# Designing a nanobody against a PTS EIIB domain

The target was a PTS EIIB type-1 domain-containing protein from Ligilactobacillus salivarius. The site lay across its β-strands and neighboring loops, where hydrophobic side chains sat beside arginines.

Target sequence: MGKYTNLAKDIVTNVGGKENIISLKHCITRLRFKLKDESIANDDILNNMDGVVTVMKAGGQYQVVIGNHVTQVFDEVNQVLVTNGRNPPYFSEGI

The binder was a 121-residue nanobody that began as: QVQLQESGGGVVGPGGSLRLACAFSGRIDSDFVMAWFRQTPGEERDFVAAIALSNDKTSYGDFVEGRFTITRDNAKNTVNLQMNFLKPEDTADYYCAADDLRDLGDDFDYWGQGTQVTVSS

Computed backbone of the complex, before any changes:
């Protein structure tokens, strides 16, 4: 279990789950999700997470601002998206 | 347009303290993240700290280890970095930066000129 596994799981849940995520990339501080339906994401819960600075919807991206450790969080989110816990994972292409 | 001006750099001994200030002007609003970065010659910029203007939530680089505190002063349009227990490895040019979260670029949109911090034994 990585240092950011719980944060990554909470982020995935609150952007609407694996099924709502088309793609994910990051910049130097922000996770940048492309979501099927941005209205499913829970802005208030994400904004109040320890480890999330803020969220912002712009230009077709749902952005989750992490800061310094964005790369580690990105890697953990990818692991969450390809892992379903107690069953063998199925890898998603949009990651 | 946005302009950023750092101040407060200088020379201190190990264990000392400095307070950096970043004065900003122009159209900065609640959709911005303000940050400090540092850089030594020949290395990549290191993230030091950030504060979101929407909610005052902060993030710190791992090397900070609780020694630095980023705050903002709305009355003076400044973002400050209180640096305590300084170590020689904290020696760098420190840059204030501003990121408009509406802008989809990969880097921060605005940068100051930098202020040098030197921690010498």
């Amino acid at each position: 279990m990585g240092k950011y596994t719980n944060l990554a799981k909470d982020i995935v849940t609150n952007v609407g789950g694996k099924e709502n995520i088309i793609s994910l990339k990051h910049c130097i501080t922000r996770l940048r999700f492309k979501l099927k339906d941005e209205s499913i994401a829970n802005d208030d819960i994400l904004n109040n997470m320890d480890g999330v600075v803020t969220v912002m919807k712009a230009g077709g991206q749902y952005q989750v601002v992490i800061g310094n450790h964005v790369t580690q969080v990105f890697d953990e989110v990818n692991q969450v998206l390809v892992t379903n816990g107690r069953n063998p994972p199925y890898f998603s292409e949009g990651i | 347009q946005v302009q950023l001006q750092e101040s407060g750099g200088g020379v201190v001994g190990p264990g000392g303290s400095l307070r950096l200030a970043c004065a900003f002007s122009g159209r900065i609003d609640s959709d911005f993240v303000m940050a400090w970065f540092r850089q030594t010659p020949g290395e990549e910029r290191d993230f030091v700290a950030a504060i979101a203007l929407s909610n005052d939530k902060t993030s710190y680089g791992d090397f900070v280890e609780g020694r630095f505190t980023i705050t903002r002063d709305n009355a003076k349009n400044t973002v400050n970095l209180q640096m305590n227990f300084l170590k020689p490895e904290d020696t760098a040019d420190y840059y204030c930066a501003a990121d408009d979260l509406r802008d989809l670029g990969d880097d921060f949109d605005y940068w100051g000129q930098g202020t040098q911090v030197t921690v010498s034994s």

Every structure and outcome here came from computation, and no affinity was measured. Residues are numbered sequentially along each chain, not by an antibody scheme.

In the starting model, the binder's CDR3 loop lay across target I28, T29, R30 and R32 and reached M56 and V65, while CDR2 met the region around target V53 and T54. Each variant was built from, and compared with, the best design so far, called the parent sequence.

1. The binder with D31I, S54L, D99W and F108Q was expected to bind far less avidly than the parent sequence. Originally, D31 had rested on target M56, S54 had hydrogen-bonded to target T54, D99 had formed a salt bridge with target R30, and F108 had covered target I28 and T29. The variant could not be placed reliably. Losing the charge pair or the aromatic ring may have mattered, but no change was tested alone.

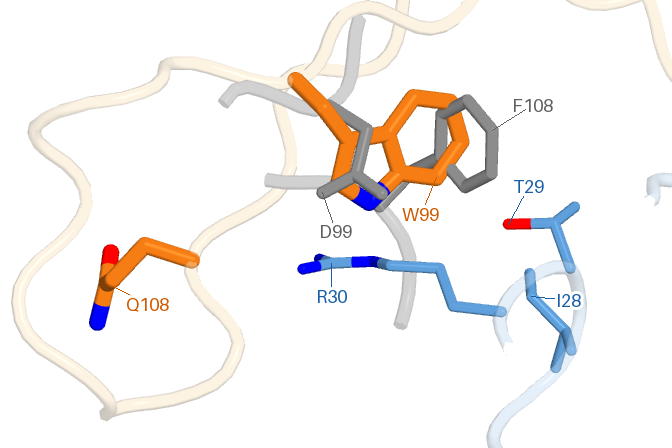
D99W and F108Q, laid onto the parent's pose beside target I28, T29 and R30, with old side chains gray, new ones orange and target residues blue. In every panel, a dashed line is a polar contact in that particular model; the discussion ignores those that don't recur across predictions.

2. With D103E and D107I, the predicted hold on the target was far looser. D103 had made a backbone hydrogen bond to target R30, and D107 had leaned on target I28. No dependable pose emerged to show why, though either aspartate might have helped shape CDR3.

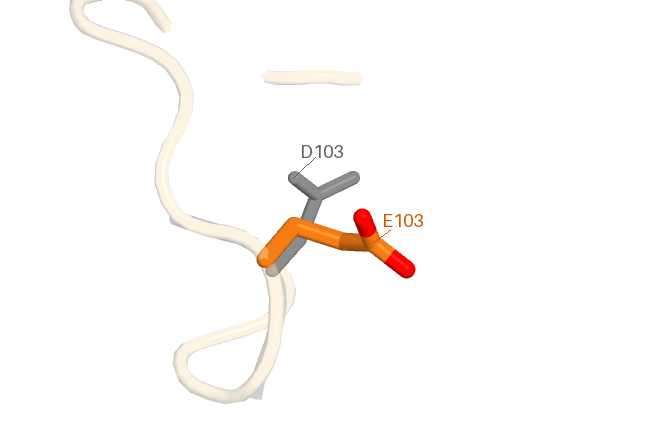
D103E, with no target residue close enough to be drawn.

3. The modeled complex suggested that G105S left binding about the same. Serine kept glycine's backbone hydrogen bond to target R32, a contact that requires no particular side chain, and binder D106 gained contact with target C27. The parent sequence was retained.

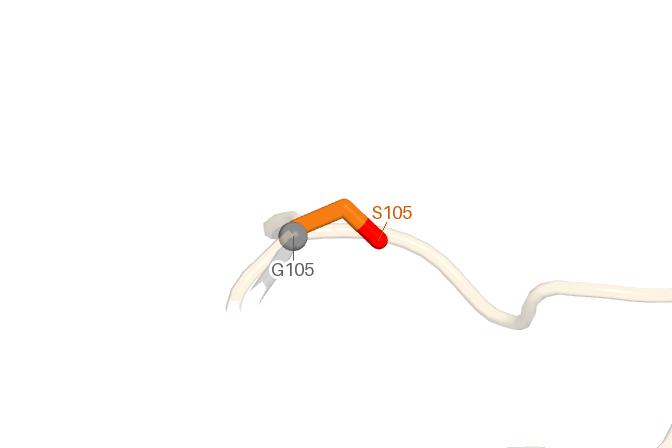
G105S, with no target residue within drawing range.

4. Upon L101M, the complex was predicted to form far less readily. This CDR3 leucine had nestled against target R30, M56 and V65 while its backbone bonded to target R30 and Q63. Methionine gave no trustworthy pose. It is also hydrophobic, but its longer, flexible chain probably filled that space less well.

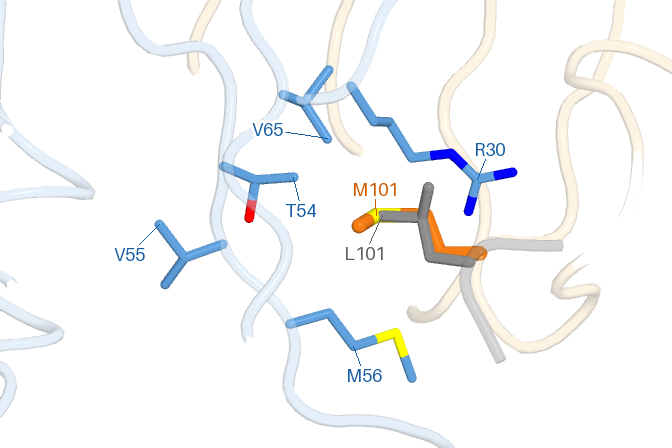
L101M among target R30, T54, M56 and V65.

5. The T58M and F108L variant was computed to bind worse. T58, in CDR2, had only grazed target V53, whereas F108 had lain against target I28 and T29. Losing the ring's broad surface was a plausible cause, but the pose was uncertain and the changes came together.

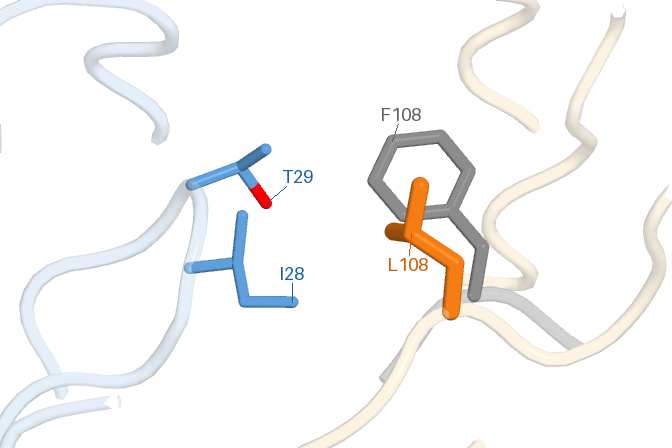
F108L beside target I28 and T29.

6. The binder with L104Y was expected to bind far less avidly. L104, in CDR3, had fitted against target G59 and Q61, with its backbone bonded to target R32. The variant found no convincing placement, perhaps because a long, rigid ring did not fit beside that turn.

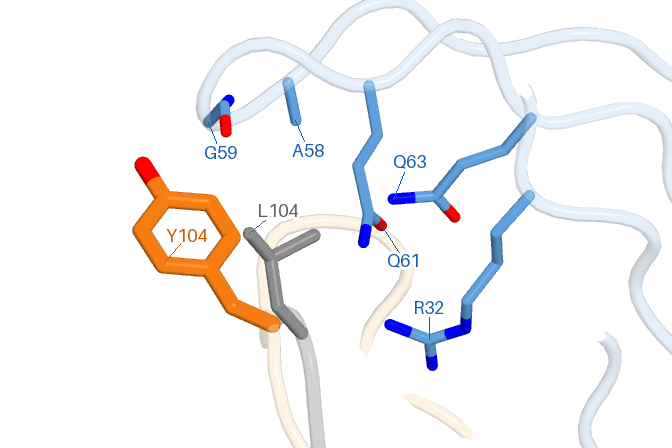
L104Y near target R32, A58, G59 and Q61.

7. With L101I, the predicted hold was far looser. No reliable pose remained to preserve leucine's packing on target R30, M56 and V65. Isoleucine has the same size but branches closer to the backbone, so this result, like methionine's, suggested that shape mattered here beyond hydrophobicity.

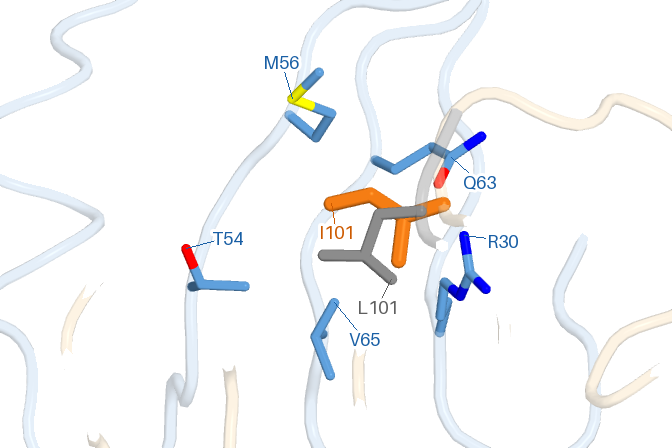
L101I among target R30, M56, Q63 and V65.

8. Modeling suggested that D99V, D103Y, L104T and D107Y greatly loosened binding. The original residues had engaged target I28, R30, R32, G59 and Q61, and their replacements could not be positioned with confidence. Stripping acidic groups from a loop facing arginines, including the salt-bridge partner of target R30, was one possible cost.

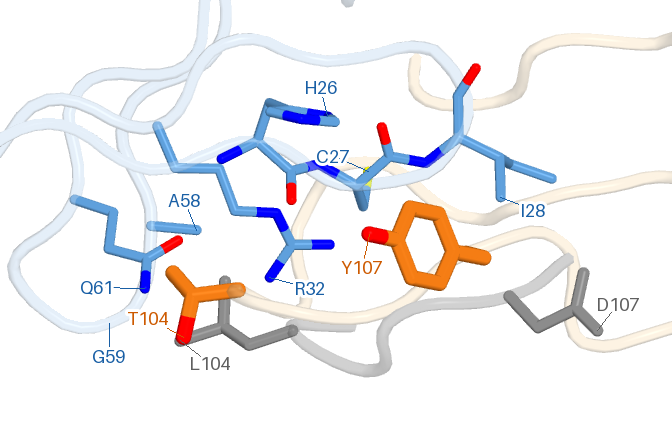
L104T and D107Y, laid onto the parent's pose near target C27, I28, R32, G59 and Q61.

9. Upon V33L, A52S, S54K and L104I, the complex was predicted to form far more readily, and this became the parent sequence. In CDR1, V33 had scarcely reached target V65, whereas the longer L33 packed against target T29. I104 kept leucine's contacts and added target A58. In CDR2, S52 and K54 merely brushed the surface, giving up packing and a hydrogen bond, respectively, with target T54. Elsewhere, binder S59 bonded to the backbone of target N68, binder D107 gained contacts with target C27 and the I28 backbone, and binder F47 left target G67. Better hydrophobic fit may have outweighed the losses, though no single change could be credited.

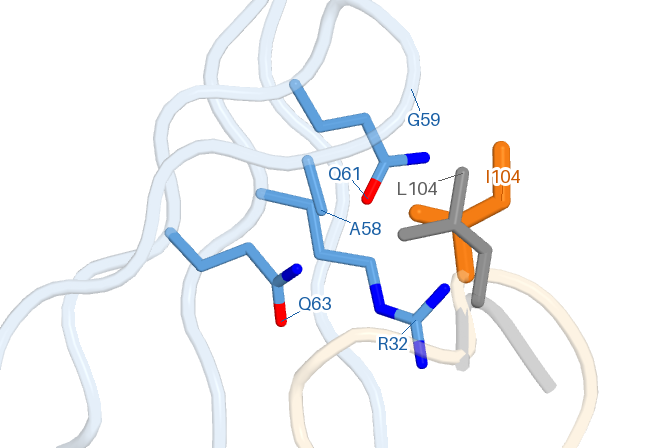
L104I near target R32, A58, G59 and Q61.

10. The S52A and I104L variant was computed to bind worse. A52 regained packing on target T54, L104 touched the same residues as isoleucine had, and binder D107 added a bond to the backbone of target T29. These contacts did not explain the decline, but at least one of S52 and I104 apparently helped.

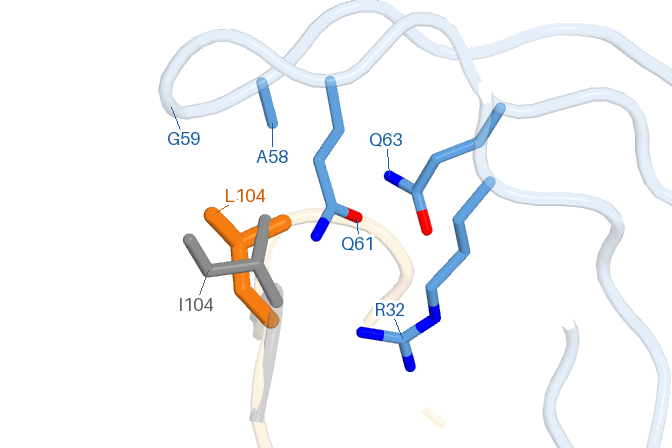
I104L near target R32, A58, G59 and Q61.

11. The binder with S59L was expected to bind far less avidly. This CDR2 serine had hydrogen-bonded to the backbone of target N68, while leucine, lacking a hydroxyl, leaned on target V53 instead. The exposed backbone of that target loop seemed to prefer a small polar partner.

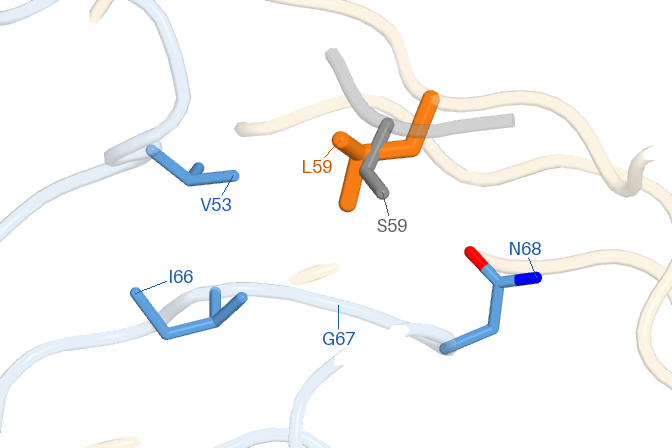
S59L beside target V53, I66, G67 and N68.

12. With L33Y, the predicted hold was far looser. Tyrosine kept the contact with target T29 and also reached target V53, V65 and G67. However, binder K57 lost its bond to the backbone of target M49, and framework residue D62 lost its bond to target H69. The bulky ring may have gained local contact by nudging the rest of the binder out of place.

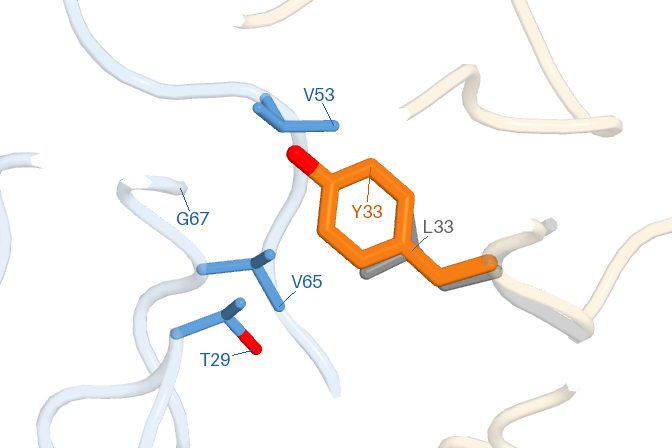
L33Y among target T29, V53, V65 and G67.

13. The modeled complex suggested that D56G and D109A tightened binding, and both were carried forward. Neither position, in CDR2 and CDR3 respectively, touched the target steadily before or after, so contacts offered no explanation. Reduced negative charge or altered loop flexibility might have contributed.

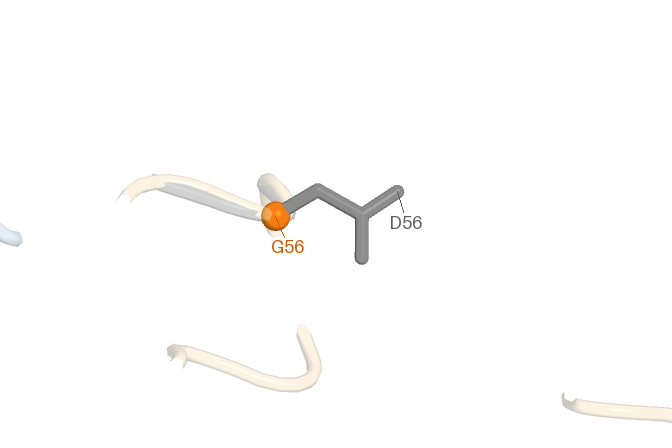
D56G, with no target residue near enough to show.

14. Upon G105L, the complex was predicted to form more readily, and the change joined the parent sequence. Glycine had by now only skimmed target R32, and leucine lightly touched target R32 and I95. Around it, binder D103 and I104 gained backbone bonds to target R32 and Q61, respectively, and binder L33 reached target V65. Leucine may have settled the loop in a way that the smaller serine, tried in an earlier parent, had not.

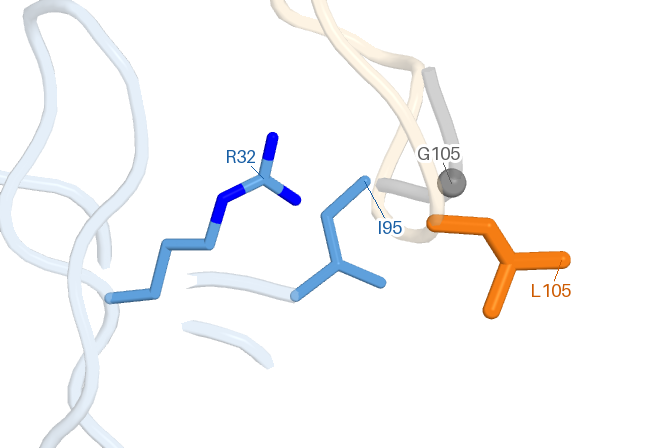
G105L beside target R32 and I95.

15. The L33Y and S59Y variant was computed to bind far worse. L33 had sat against target T29 and V65, and S59 had bonded to the backbone of target I66 and N68. No credible pose resulted, in keeping with the earlier cost of placing a bulky replacement at either position.

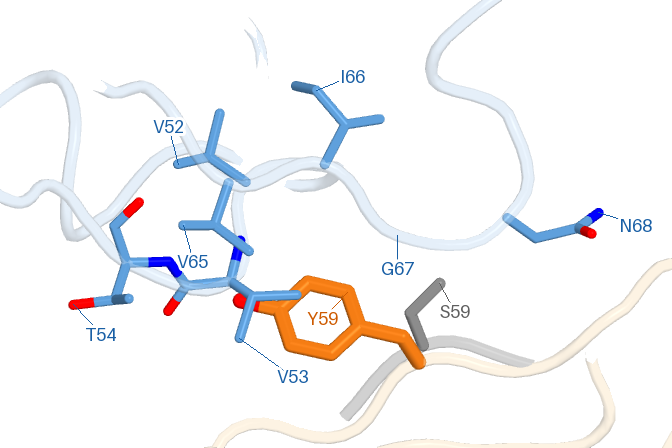
S59Y, laid onto the parent's pose near target V53, I66, G67 and N68.

16. The binder with L101W was expected to bind far less avidly. Its placement was unresolved, but tryptophan was probably too large for leucine's niche among target R30, M56 and V65. As with methionine and isoleucine, being hydrophobic was not enough.

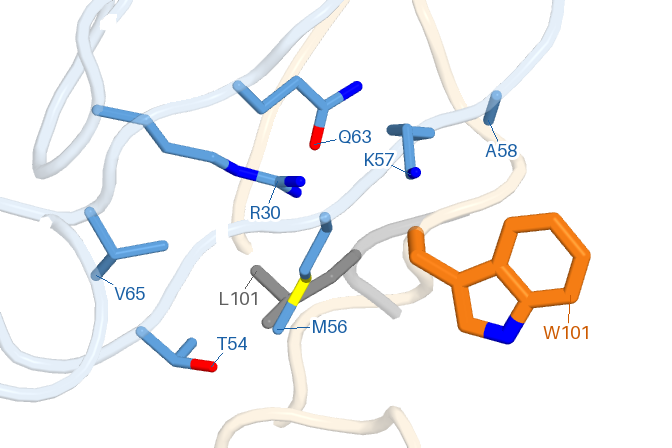
L101W among target R30, M56, Q63 and V65.

17. With I104P, the predicted hold was far looser. Proline preserved the packing on target A58, G59 and Q61 and the backbone bond to target R32, but lost the one to Q61. Binder D103 also lost its backbone bonds to target R30 and R32. Proline lacks an amide hydrogen and restricts the backbone, which likely disrupted this network.

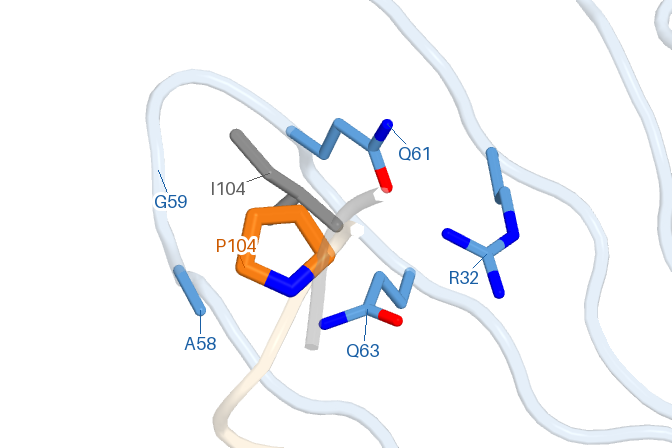
I104P near target R32, A58, G59 and Q61.

18. Modeling suggested that L33N and F108W greatly loosened binding. Together, L33 and F108 had covered target I28, T29 and V65, and the variant had no well-defined pose. A polar amide could have suited that patch poorly, or the larger ring could have crowded it.

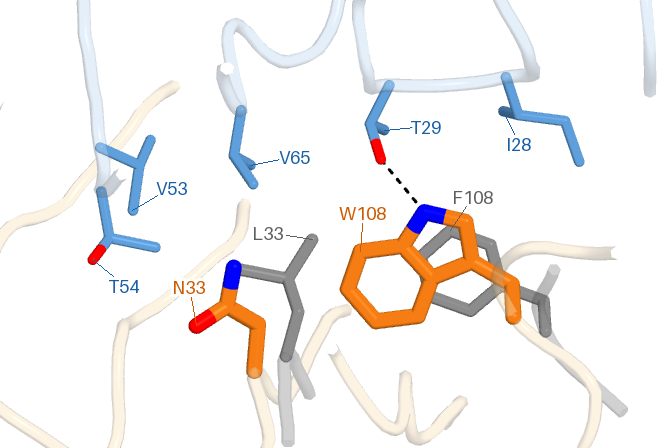
F108W and L33N near target I28, T29, V53 and V65.

19. Upon D106S and F108Y, the complex was predicted to form less readily. S106 retained the backbone bonds to target R30 and R32 but removed a negative charge near them. Y108 still covered target I28 and T29 and added a hydrogen bond to T29, while binder L33 lost its packing there. Either loss may have outweighed the new bond.

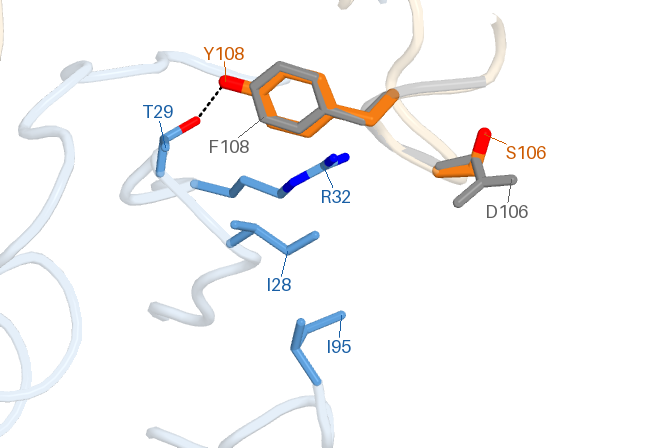
D106S and F108Y near target I28, T29, R32 and I95.

The best design overall was variant 14, which carried V33L, A52S, S54K, D56G, L104I, G105L and D109A. It had a confidently modeled interface and was predicted to bind far better than the start.

Final sequence: QVQLQESGGGVVGPGGSLRLACAFSGRIDSDFLMAWFRQTPGEERDFVAAISLKNGKTSYGDFVEGRFTITRDNAKNTVNLQMNFLKPEDTADYYCAADDLRDILDDFAYWGQGTQVTVSS

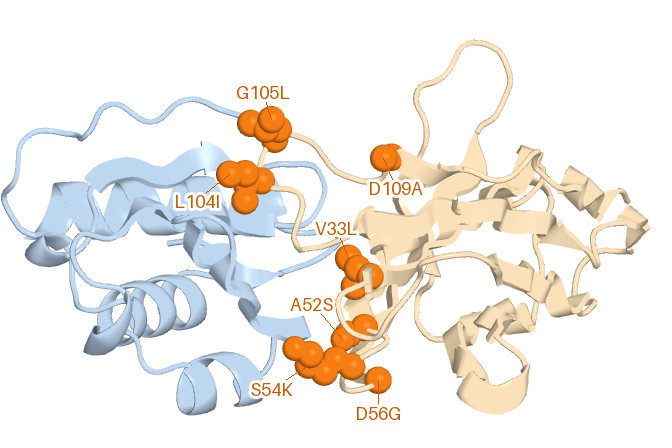
The whole final complex, with the target pale blue, the binder pale orange and side chains that differ from the start as orange spheres.

The predictions favored a binder whose CDR3 backbone hydrogen-bonded to target R30, R32, Q61 and Q63, with acidic D99 paired to target R30. On the binder, they favored leucine specifically at 101, isoleucine at 104 and leucine at 105, with medium-sized L33 and aromatic F108 covering target I28, T29 and V65. In CDR2, polar N55, K57 and S59 met exposed target backbone, although only S59 was tested. The changes to avoid were reshaping binder residue 101, putting tyrosine at 33 or 104, placing proline at 104, and trading the small hydroxyl side chain at 59 for bulk. Removing the aspartates at 56 and 109 together was favored, whereas every variant that replaced a target-contacting aspartate fared worse, always alongside other changes.